Interviewer: The target is an HPt domain-containing protein: MSQTAMDAGAFAEMKELMGSSFIEIITMCLQNLPEQLIQVEAAIKSQDADALFNVAHKMKSSCGSIGAFGLAKKIEVIELIGRDGTTNVSEQAYEELLSSATQVISILTAELATDGT

The starting nanobody, numbered sequentially along its chain, is: QVQLVESGGGLVQAGGSLRLSCAASGRTFFLFNMGWFRQAPGKEREFVAAINSRDGSTYYADSVKGRFTISRDNAKNTVYLQMNSLKPEDTAVYYCAADVGIEVGYSPEEYKYWGQGTQVTVSS

Computed backbone of the complex, before any changes:
């Protein structure tokens, strides 16, 4: 059974707390998260464990701040591999990361669309 | 880094059709807004068409609306440009471009990744 990528309660709480800053935060996540996923792929292909760790570390922090705890757990798997000095990311771990990220991107995209009017 | 490779260009008579393809490397294709640009000799690159990664919405330059169709196949990591009712003024090198953003870009400066281009020549 797959884990929920976004904790709905935490996300709703952050939206209420942040007010107008909420839109700015989720816009920044939508701008950064795709680029960070590209950087993960590039680090794996180039076998750059330090790059893998650094990008995953930033991603985990960002995801945690918006309530994307399921995605943060998938990112943590990647982060630990990089911290251990390798880029030996299994096909399953990579697919789970991309699937979880797709869910978060979809949720954030829908949120921006409803806020537009 | 994402690699983009265009294909499907060639010589065609006016009124004819061509389908351009752009193959992308890697597993992150689904994240990219994809665009087609073209450059005729002595001119700047100009926008032709784009497709948004998030909602699949499509956008076209006025000069190609109704004649060109952009589409994508995420399973094949490929974006297409179907070009119908071709005119001599469509003659150009066509470039595939990619970028990550909330909305598509309409100028070349908004796209980070580029293919090498494919020549389309439309004879009268």
């Amino acid at each position: 059974m797959s884990q929920t990528a976004m904790d709905a309660g935490a996300f709703a709480e952050m939206k209420e707390l942040m007010g107008s800053s909420f839109i700015e935060i989720i816009t920044m996540c939508l701008q950064n998260l795709p680029e960070q996923l590209i950087q993960v792929e590039a680090a794996i292909k180039s076998q750059d464990a330090d790059a893998l760790f650094n990008v995953a570390h930033k991603m985990k922090s960002s995801c945690g701040s918006i309530g994307a705890f399921g995605l943060a757990k998938k990112i943590e798997v990647i982060e630990l591999i990089g911290r251990d000095g390798t880029t030996n990311v299994s096909e399953q771990a990579y697919e789970e990361l991309l699937s979880s990220a797709t869910q978060v991107i979809s949720i954030l995209t829908a949120e921006l669309a409803t806020d537009g009017t | 880094q994402v690699q983009l490779v265009e294909s499907g260009g060639g010589l065609v008579q006016a009124g004819g059709s061509l389908r351009l393809s752009c193959a992308a490397s890697g597993r992150t294709f689904f994240l990219f807004n994809m665009g087609w640009f073209r450059q005729a000799p002595g001119k700047e690159r100009e926008f032709v068409a784009a497709i948004n990664s998030r909602d699949g919405s499509t956008y076209y330059a006025d000069s190609v609306k109704g004649r060109f169709t952009i589409s994508r196949d995420n399973a094949k990591n490929t974006v297409y440009l179907q070009m119908n009712s071709l005119k001599p003024e469509d003659t150009a090198v066509y470039y595939c471009a990619a970028d990550v953003g909330i909305e598509v870009g309409y100028s070349p400066e908004e796209y980070k990744y580029w293919g090498q281009g494919t020549q389309v020549t439309v004879s009268s």

Designer: Every structure and binding outcome here is predicted rather than measured.

Interviewer: The first trial is G26P+I102V. Binder Gly26 grazes target Glu41 and Lys45, while binder Ile102, in CDR3, rests against target Thr27, Leu30 and Gln31. Is this an upgrade?

Designer: No, a large predicted downgrade, so the starting design remains the parent. No reliable pose emerges. Proline may restrict CDR1, or the shorter valine may pack less well.

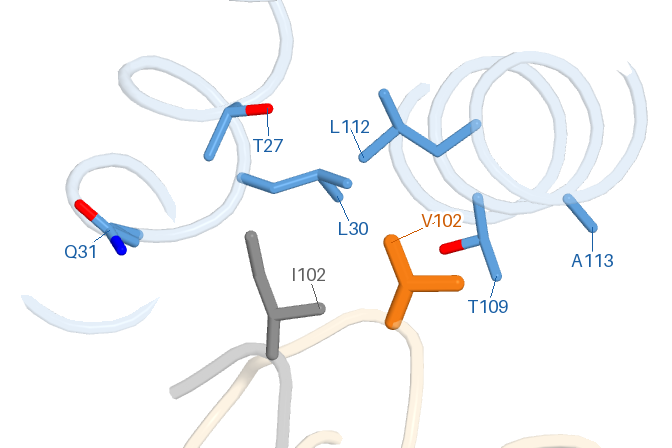
I102V near target Thr27, Leu30 and Gln31, with the old side chain gray, the new one orange and target residues blue. In every panel, a dashed line is a polar contact in that particular model; a bond that most other predictions lack is treated as absent in the text.

Interviewer: I102Y+K112M changes that isoleucine and binder Lys112, which forms a salt bridge with target Glu35. Should it keep, gain or lose binding?

Designer: It is expected to lose a great deal. Its placement is uncertain, but uncharged methionine cannot preserve the salt bridge, which may contribute.

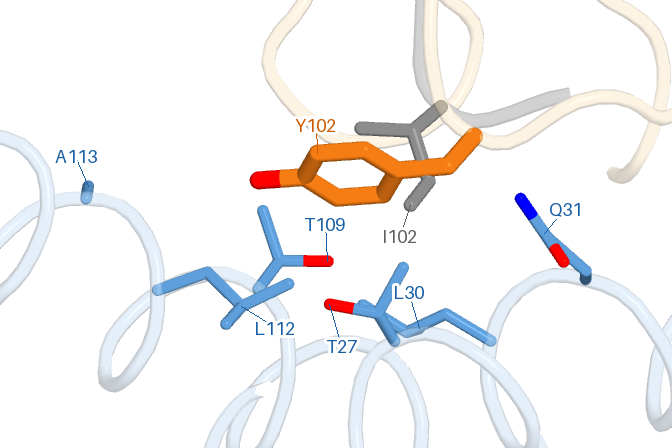
I102Y beside target Thr27, Leu30 and Gln31.

Interviewer: In L31P+I102V, the valine comes with replacement of binder Leu31, which touches target Pro34 and Leu37. Is the effect on affinity positive, negative or null?

Designer: Strongly negative in the prediction, with no dependable pose. Both valine variants also put proline into CDR1, so neither mutation can be singled out.

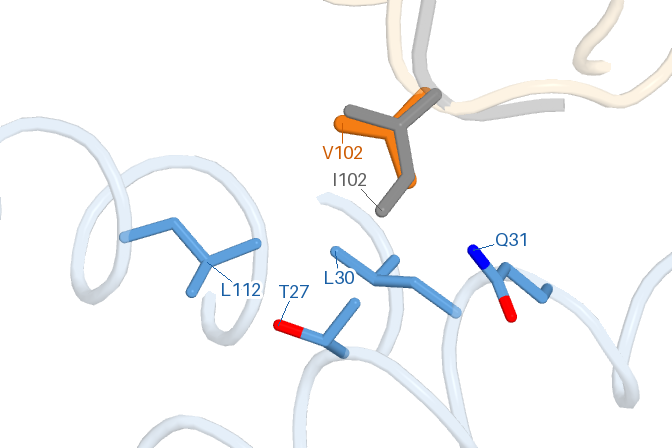
I102V with target Thr27, Leu30, Gln31 and Leu112.

Interviewer: G26D+I102R puts charges at the binder positions near target Glu41 and Leu30, respectively. What's the verdict?

Designer: Unfavourable, with weaker predicted binding. Without a trustworthy pose, contacts cannot explain the loss.

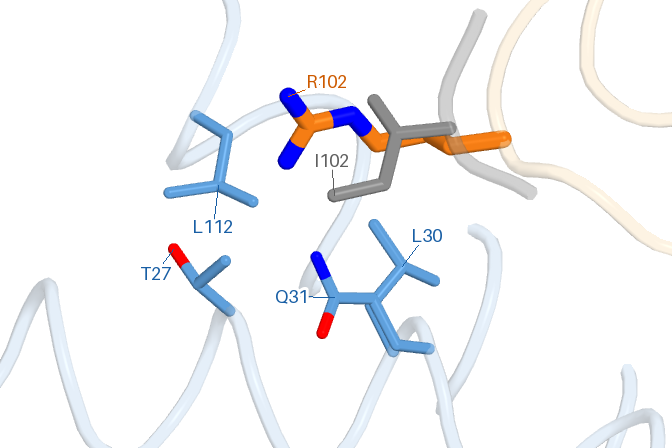
I102R near target Thr27, Leu30 and Gln31.

Interviewer: G26Y+R27K replaces the glycine and binder Arg27. That arginine bridges to target Glu91 and Glu95, leans on Tyr94 and Leu98, and hydrogen-bonds to Glu41 through its backbone. Would this compromise the hold?

Designer: Unlikely; the modelled hold tightens, and this becomes the parent. Binder Tyr26 lies against target Ile38, Glu41, Ala42 and Lys45. Binder Lys27 keeps the salt bridges and backbone bond but loses the packing, while neighbouring Thr28 gains a hydrogen bond to target Tyr94. The ring plausibly covers helix surface that glycine leaves bare, though the mutations' contributions cannot be separated.

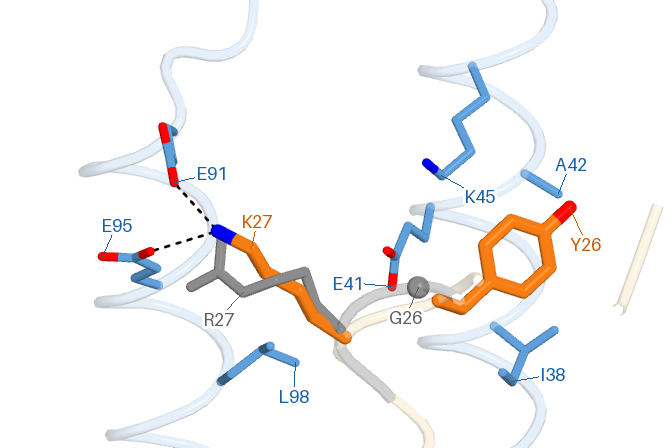
G26Y+R27K among target Ile38, Glu41, Lys45, Glu91 and Glu95.

Interviewer: Y26I+K27D replaces that ring over target Ile38 and the lysine paired with target Glu91 and Glu95. Does it leave binding unchanged?

Designer: No, predicted binding falls sharply, and no convincing arrangement appears. Aspartate probably repels the glutamates that lysine attracts.

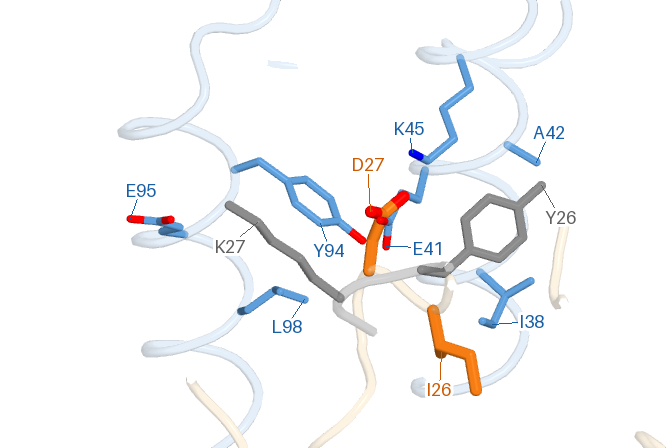
Y26I+K27D laid onto the parent's pose, near target Ile38, Glu41 and Glu95.

Interviewer: Y26S+L31M removes the same ring and changes binder Leu31, which now touches target Ile105. Is it an upgrade?

Designer: No, a predicted downgrade. The serine hydrogen-bonds to target Glu41, and the methionine reaches target Pro34, Leu37 and Ile105. However, binder Thr28 loses its bonds to Glu41. That and the missing ring may outweigh the gains.

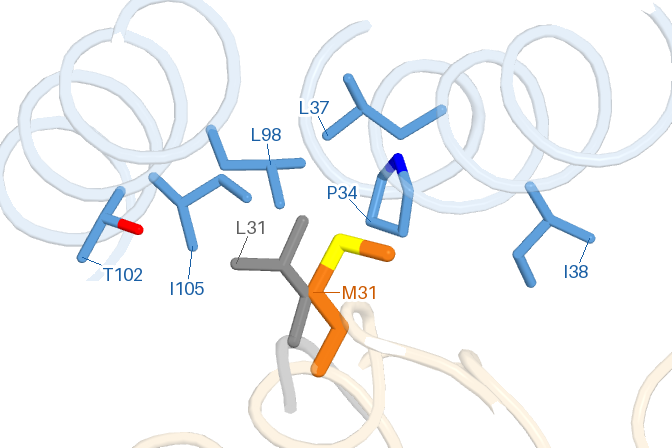
L31M beside target Pro34, Leu37 and Ile105.

Interviewer: Consider T28I+F32G. Binder Thr28 touches target Leu37 and Ile38 and hydrogen-bonds to Glu41 and Tyr94; binder Phe32 covers target Pro34, Glu35 and Ile38. Is binding expected to hold, rise or fall?

Designer: It is expected to fall steeply, with the pose unresolved. Losing both a hydroxyl and an aromatic ring probably strips away much of the grip on this helix.

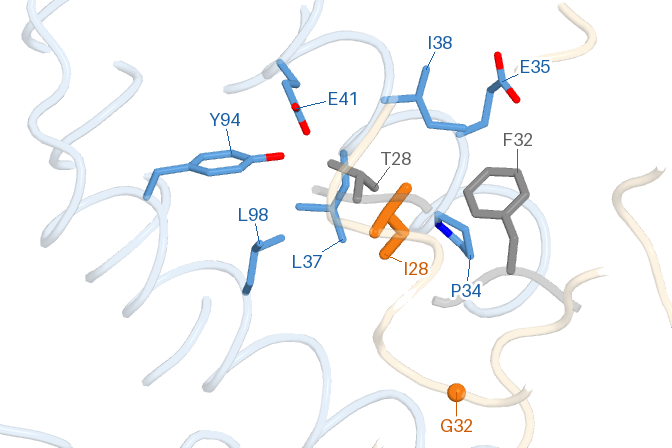
T28I+F32G with target Pro34, Ile38, Glu41 and Tyr94.

Interviewer: K27R+K112I changes the binder lysine facing target Glu91 and Glu95, and the one facing target Glu35. Which way does affinity move?

Designer: The computed effect is strongly negative. Arginine keeps the bridges and adds contact with target Tyr94, but isoleucine only brushes Glu35. The lost charge pair is the likelier cause.

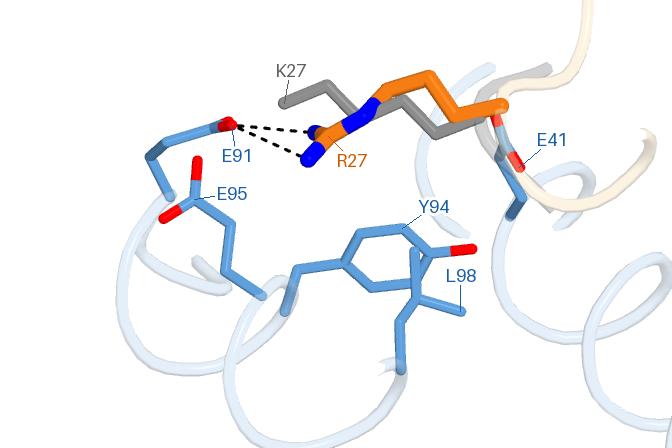
K27R near target Glu91, Tyr94 and Glu95.

Interviewer: Binder Phe30 sits against target Leu98, and binder Arg54, in CDR2, against target Ile105 and Thr109. What's the verdict on F30H+R54Q?

Designer: Unfavourable, with much weaker predicted binding. The variant cannot be placed reliably, so the reason stays open.

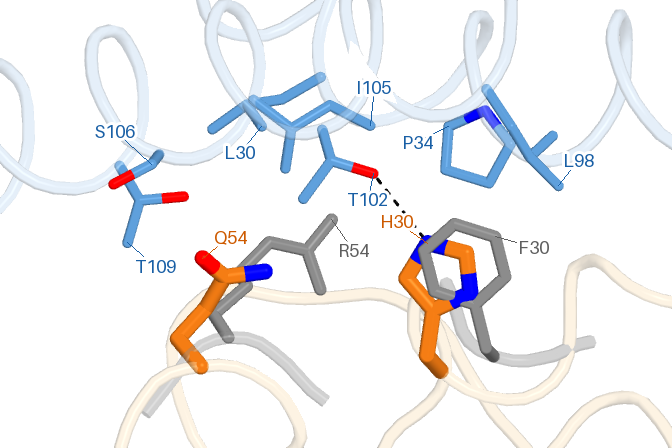
F30H+R54Q beside target Leu98, Ile105 and Thr109.

Interviewer: K27R+T28V alters the binder lysine bridging to target Glu91 and Glu95, and the threonine bonded to target Glu41 and Tyr94. Would it compromise the hold?

Designer: Yes, the predicted hold weakens. Arginine preserves the bridges, and valine keeps the packing and backbone bond. Valine resembles threonine without its hydroxyl, so the missing side-chain hydrogen bonds probably matter.

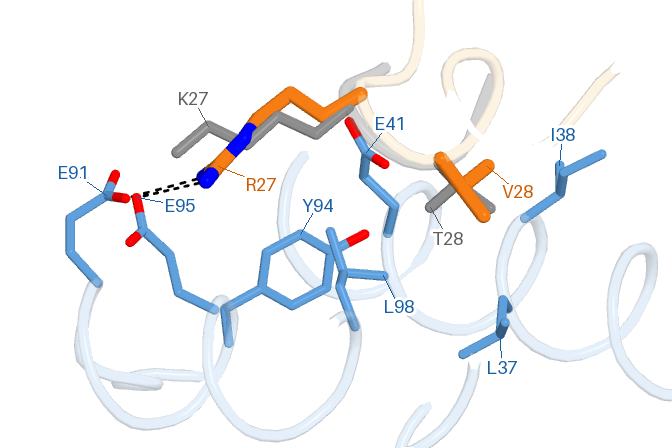
K27R+T28V among target Glu41, Glu91, Tyr94 and Glu95.

Interviewer: T28V+R54F removes that hydroxyl along with the binder arginine on target Ile105 and Thr109. Is binding unchanged?

Designer: No, modelled binding goes down. Valine adds contact with target Leu98, while phenylalanine touches only Ile105. Extra hydrophobic contact apparently fails to offset the losses.

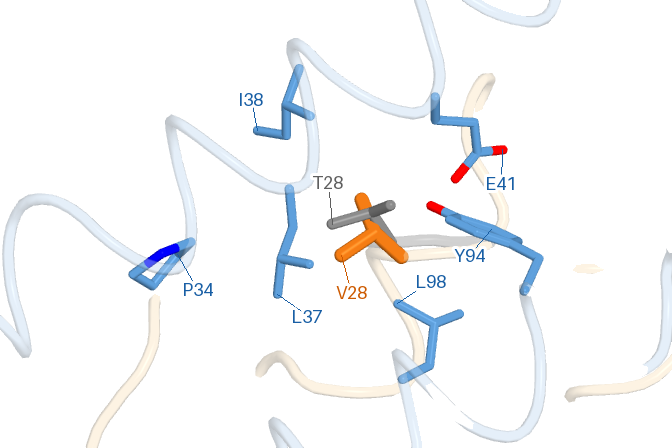
T28V with target Leu37, Glu41, Tyr94 and Leu98.

Interviewer: Y26A+K27R trims the binder ring spanning target Ile38 to Lys45 and swaps the salt-bridging lysine beside it. Is that an upgrade?

Designer: No, a computed downgrade. Arginine retains the bridges, but alanine hardly reaches target Glu41, and binder Thr28 loses its bond to target Tyr94. As with serine, a small residue at 26 seems to cover too little.

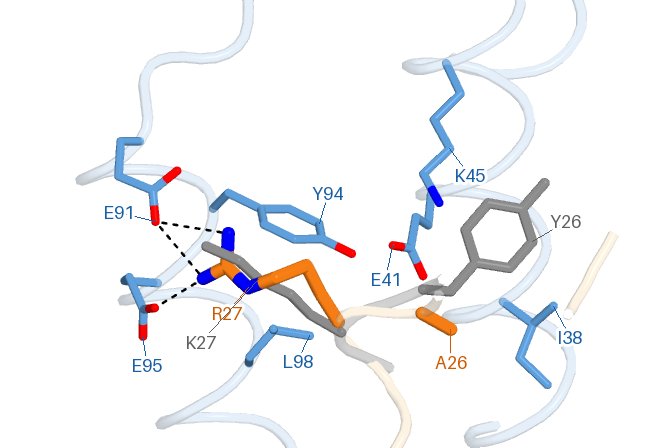
Y26A+K27R near target Ile38, Glu41, Lys45 and Glu95.

Interviewer: F32S+K112R changes the binder ring on target Pro34, Glu35 and Ile38, and the lysine paired with Glu35. Should it keep, gain or lose binding?

Designer: It is predicted to lose binding. Arginine maintains the bridge, but serine merely skims Ile38, and binder Tyr26 loses much of its packing. The ring at 32 may help seat CDR1.

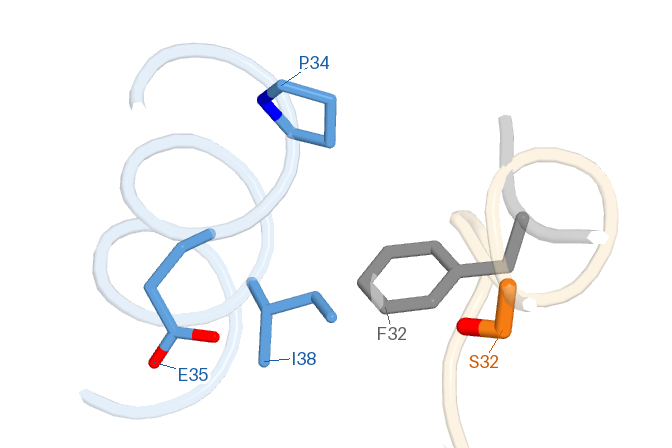
F32S beside target Pro34, Glu35 and Ile38.

Interviewer: K27Y+R54L replaces the binder's partner for target Glu91 and Glu95, and its contact with target Ile105 and Thr109. Is the effect positive, negative or null?

Designer: Strongly negative, as modelled, with no credible pose. Tyrosine cannot form lysine's salt bridges, although the leucine may share the blame.

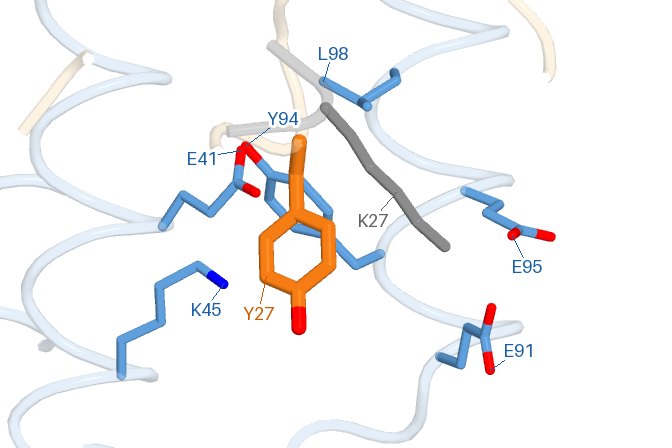
K27Y laid onto the parent's pose, near target Glu91, Tyr94 and Glu95.

Interviewer: K27S+Y113F changes that lysine and binder Tyr113, which hydrogen-bonds to target Glu35. What's the verdict?

Designer: Unfavourable, with far weaker predicted binding and uncertain placement. Each mutation removes a group that engages glutamate, which could explain it.

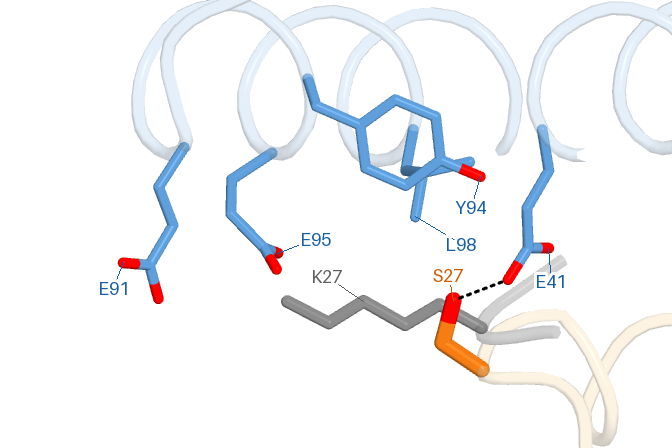
K27S with target Glu41, Glu91 and Glu95.

Interviewer: Y26R+T28D replaces the binder tyrosine and threonine that both meet target Ile38 and Glu41. Would it compromise the hold?

Designer: Yes, severely, according to the prediction. No clear pose results, but aspartate would plausibly be repelled by Glu41, and the ring is gone too.

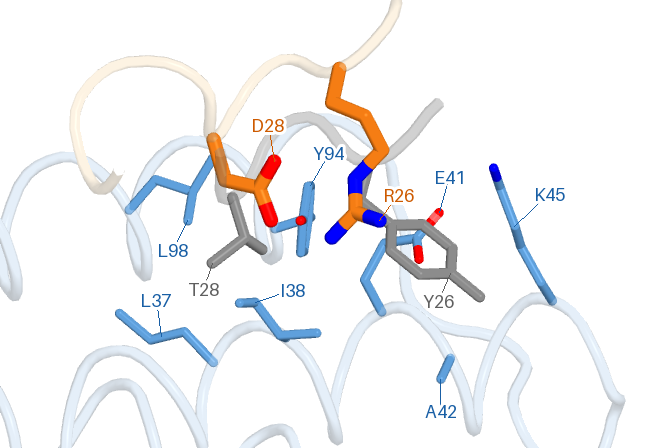
Y26R+T28D among target Ile38, Glu41, Lys45 and Tyr94.

Interviewer: F30R+F32Y changes the binder phenylalanine on target Leu98 and the one over target Pro34, Glu35 and Ile38. Does it leave binding unchanged?

Designer: No, predicted binding goes up, and both mutations are kept. Binder Arg30 forms a salt bridge with target Glu95. Binder Tyr32 still lies on Pro34 and Ile38, adding hydrogen bonds to Glu35 and the Pro34 backbone. Both seem suited to this acidic surface, though neither is tested alone.

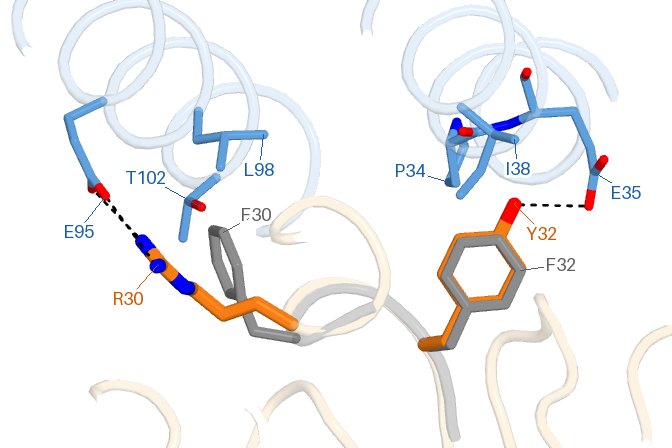
F30R+F32Y beside target Pro34, Glu35, Ile38 and Glu95.

Interviewer: Which design is best overall?

Designer: The one carrying G26Y+R27K+F30R+F32Y, predicted to bind far better than the start, with moderate confidence in its interface: QVQLVESGGGLVQAGGSLRLSCAASYKTFRLYNMGWFRQAPGKEREFVAAINSRDGSTYYADSVKGRFTISRDNAKNTVYLQMNSLKPEDTAVYYCAADVGIEVGYSPEEYKYWGQGTQVTVSS

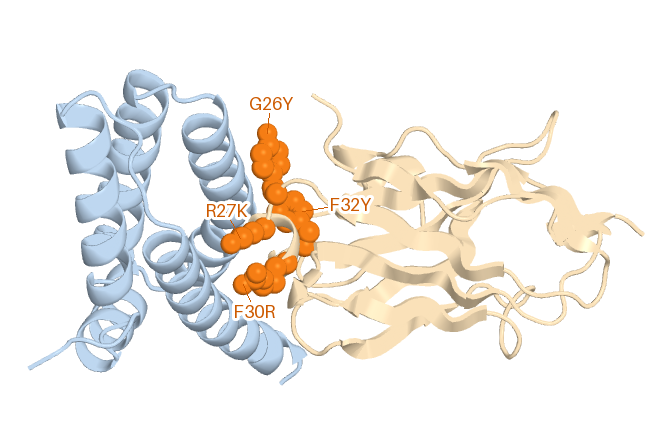
The final complex, with the target pale blue, the binder pale orange and side chains that differ from the start as orange spheres.

Interviewer: What does this target want from a binder?

Designer: The predictions favour covering its helical surface while pairing with its glutamates, chiefly through CDR1. On the binder, that means tyrosines at 26 and 32 around target Ile38, threonine at 28 for target Glu41 and Tyr94, and positive charges at 27 and 30 for the target's Glu91 and Glu95 patch. In CDR3, they favour keeping Lys112 and Tyr113 facing target Glu35, and Ile102 against target Leu30; in CDR2, Arg54 beside target Thr109.

Because mutations come in pairs, each preference is an inference. The predictions argue against small residues at 26 or 32, acidic ones at 26 through 28, proline at 26 or 31, losing the hydroxyl at 28, and neutralising 27 or 112.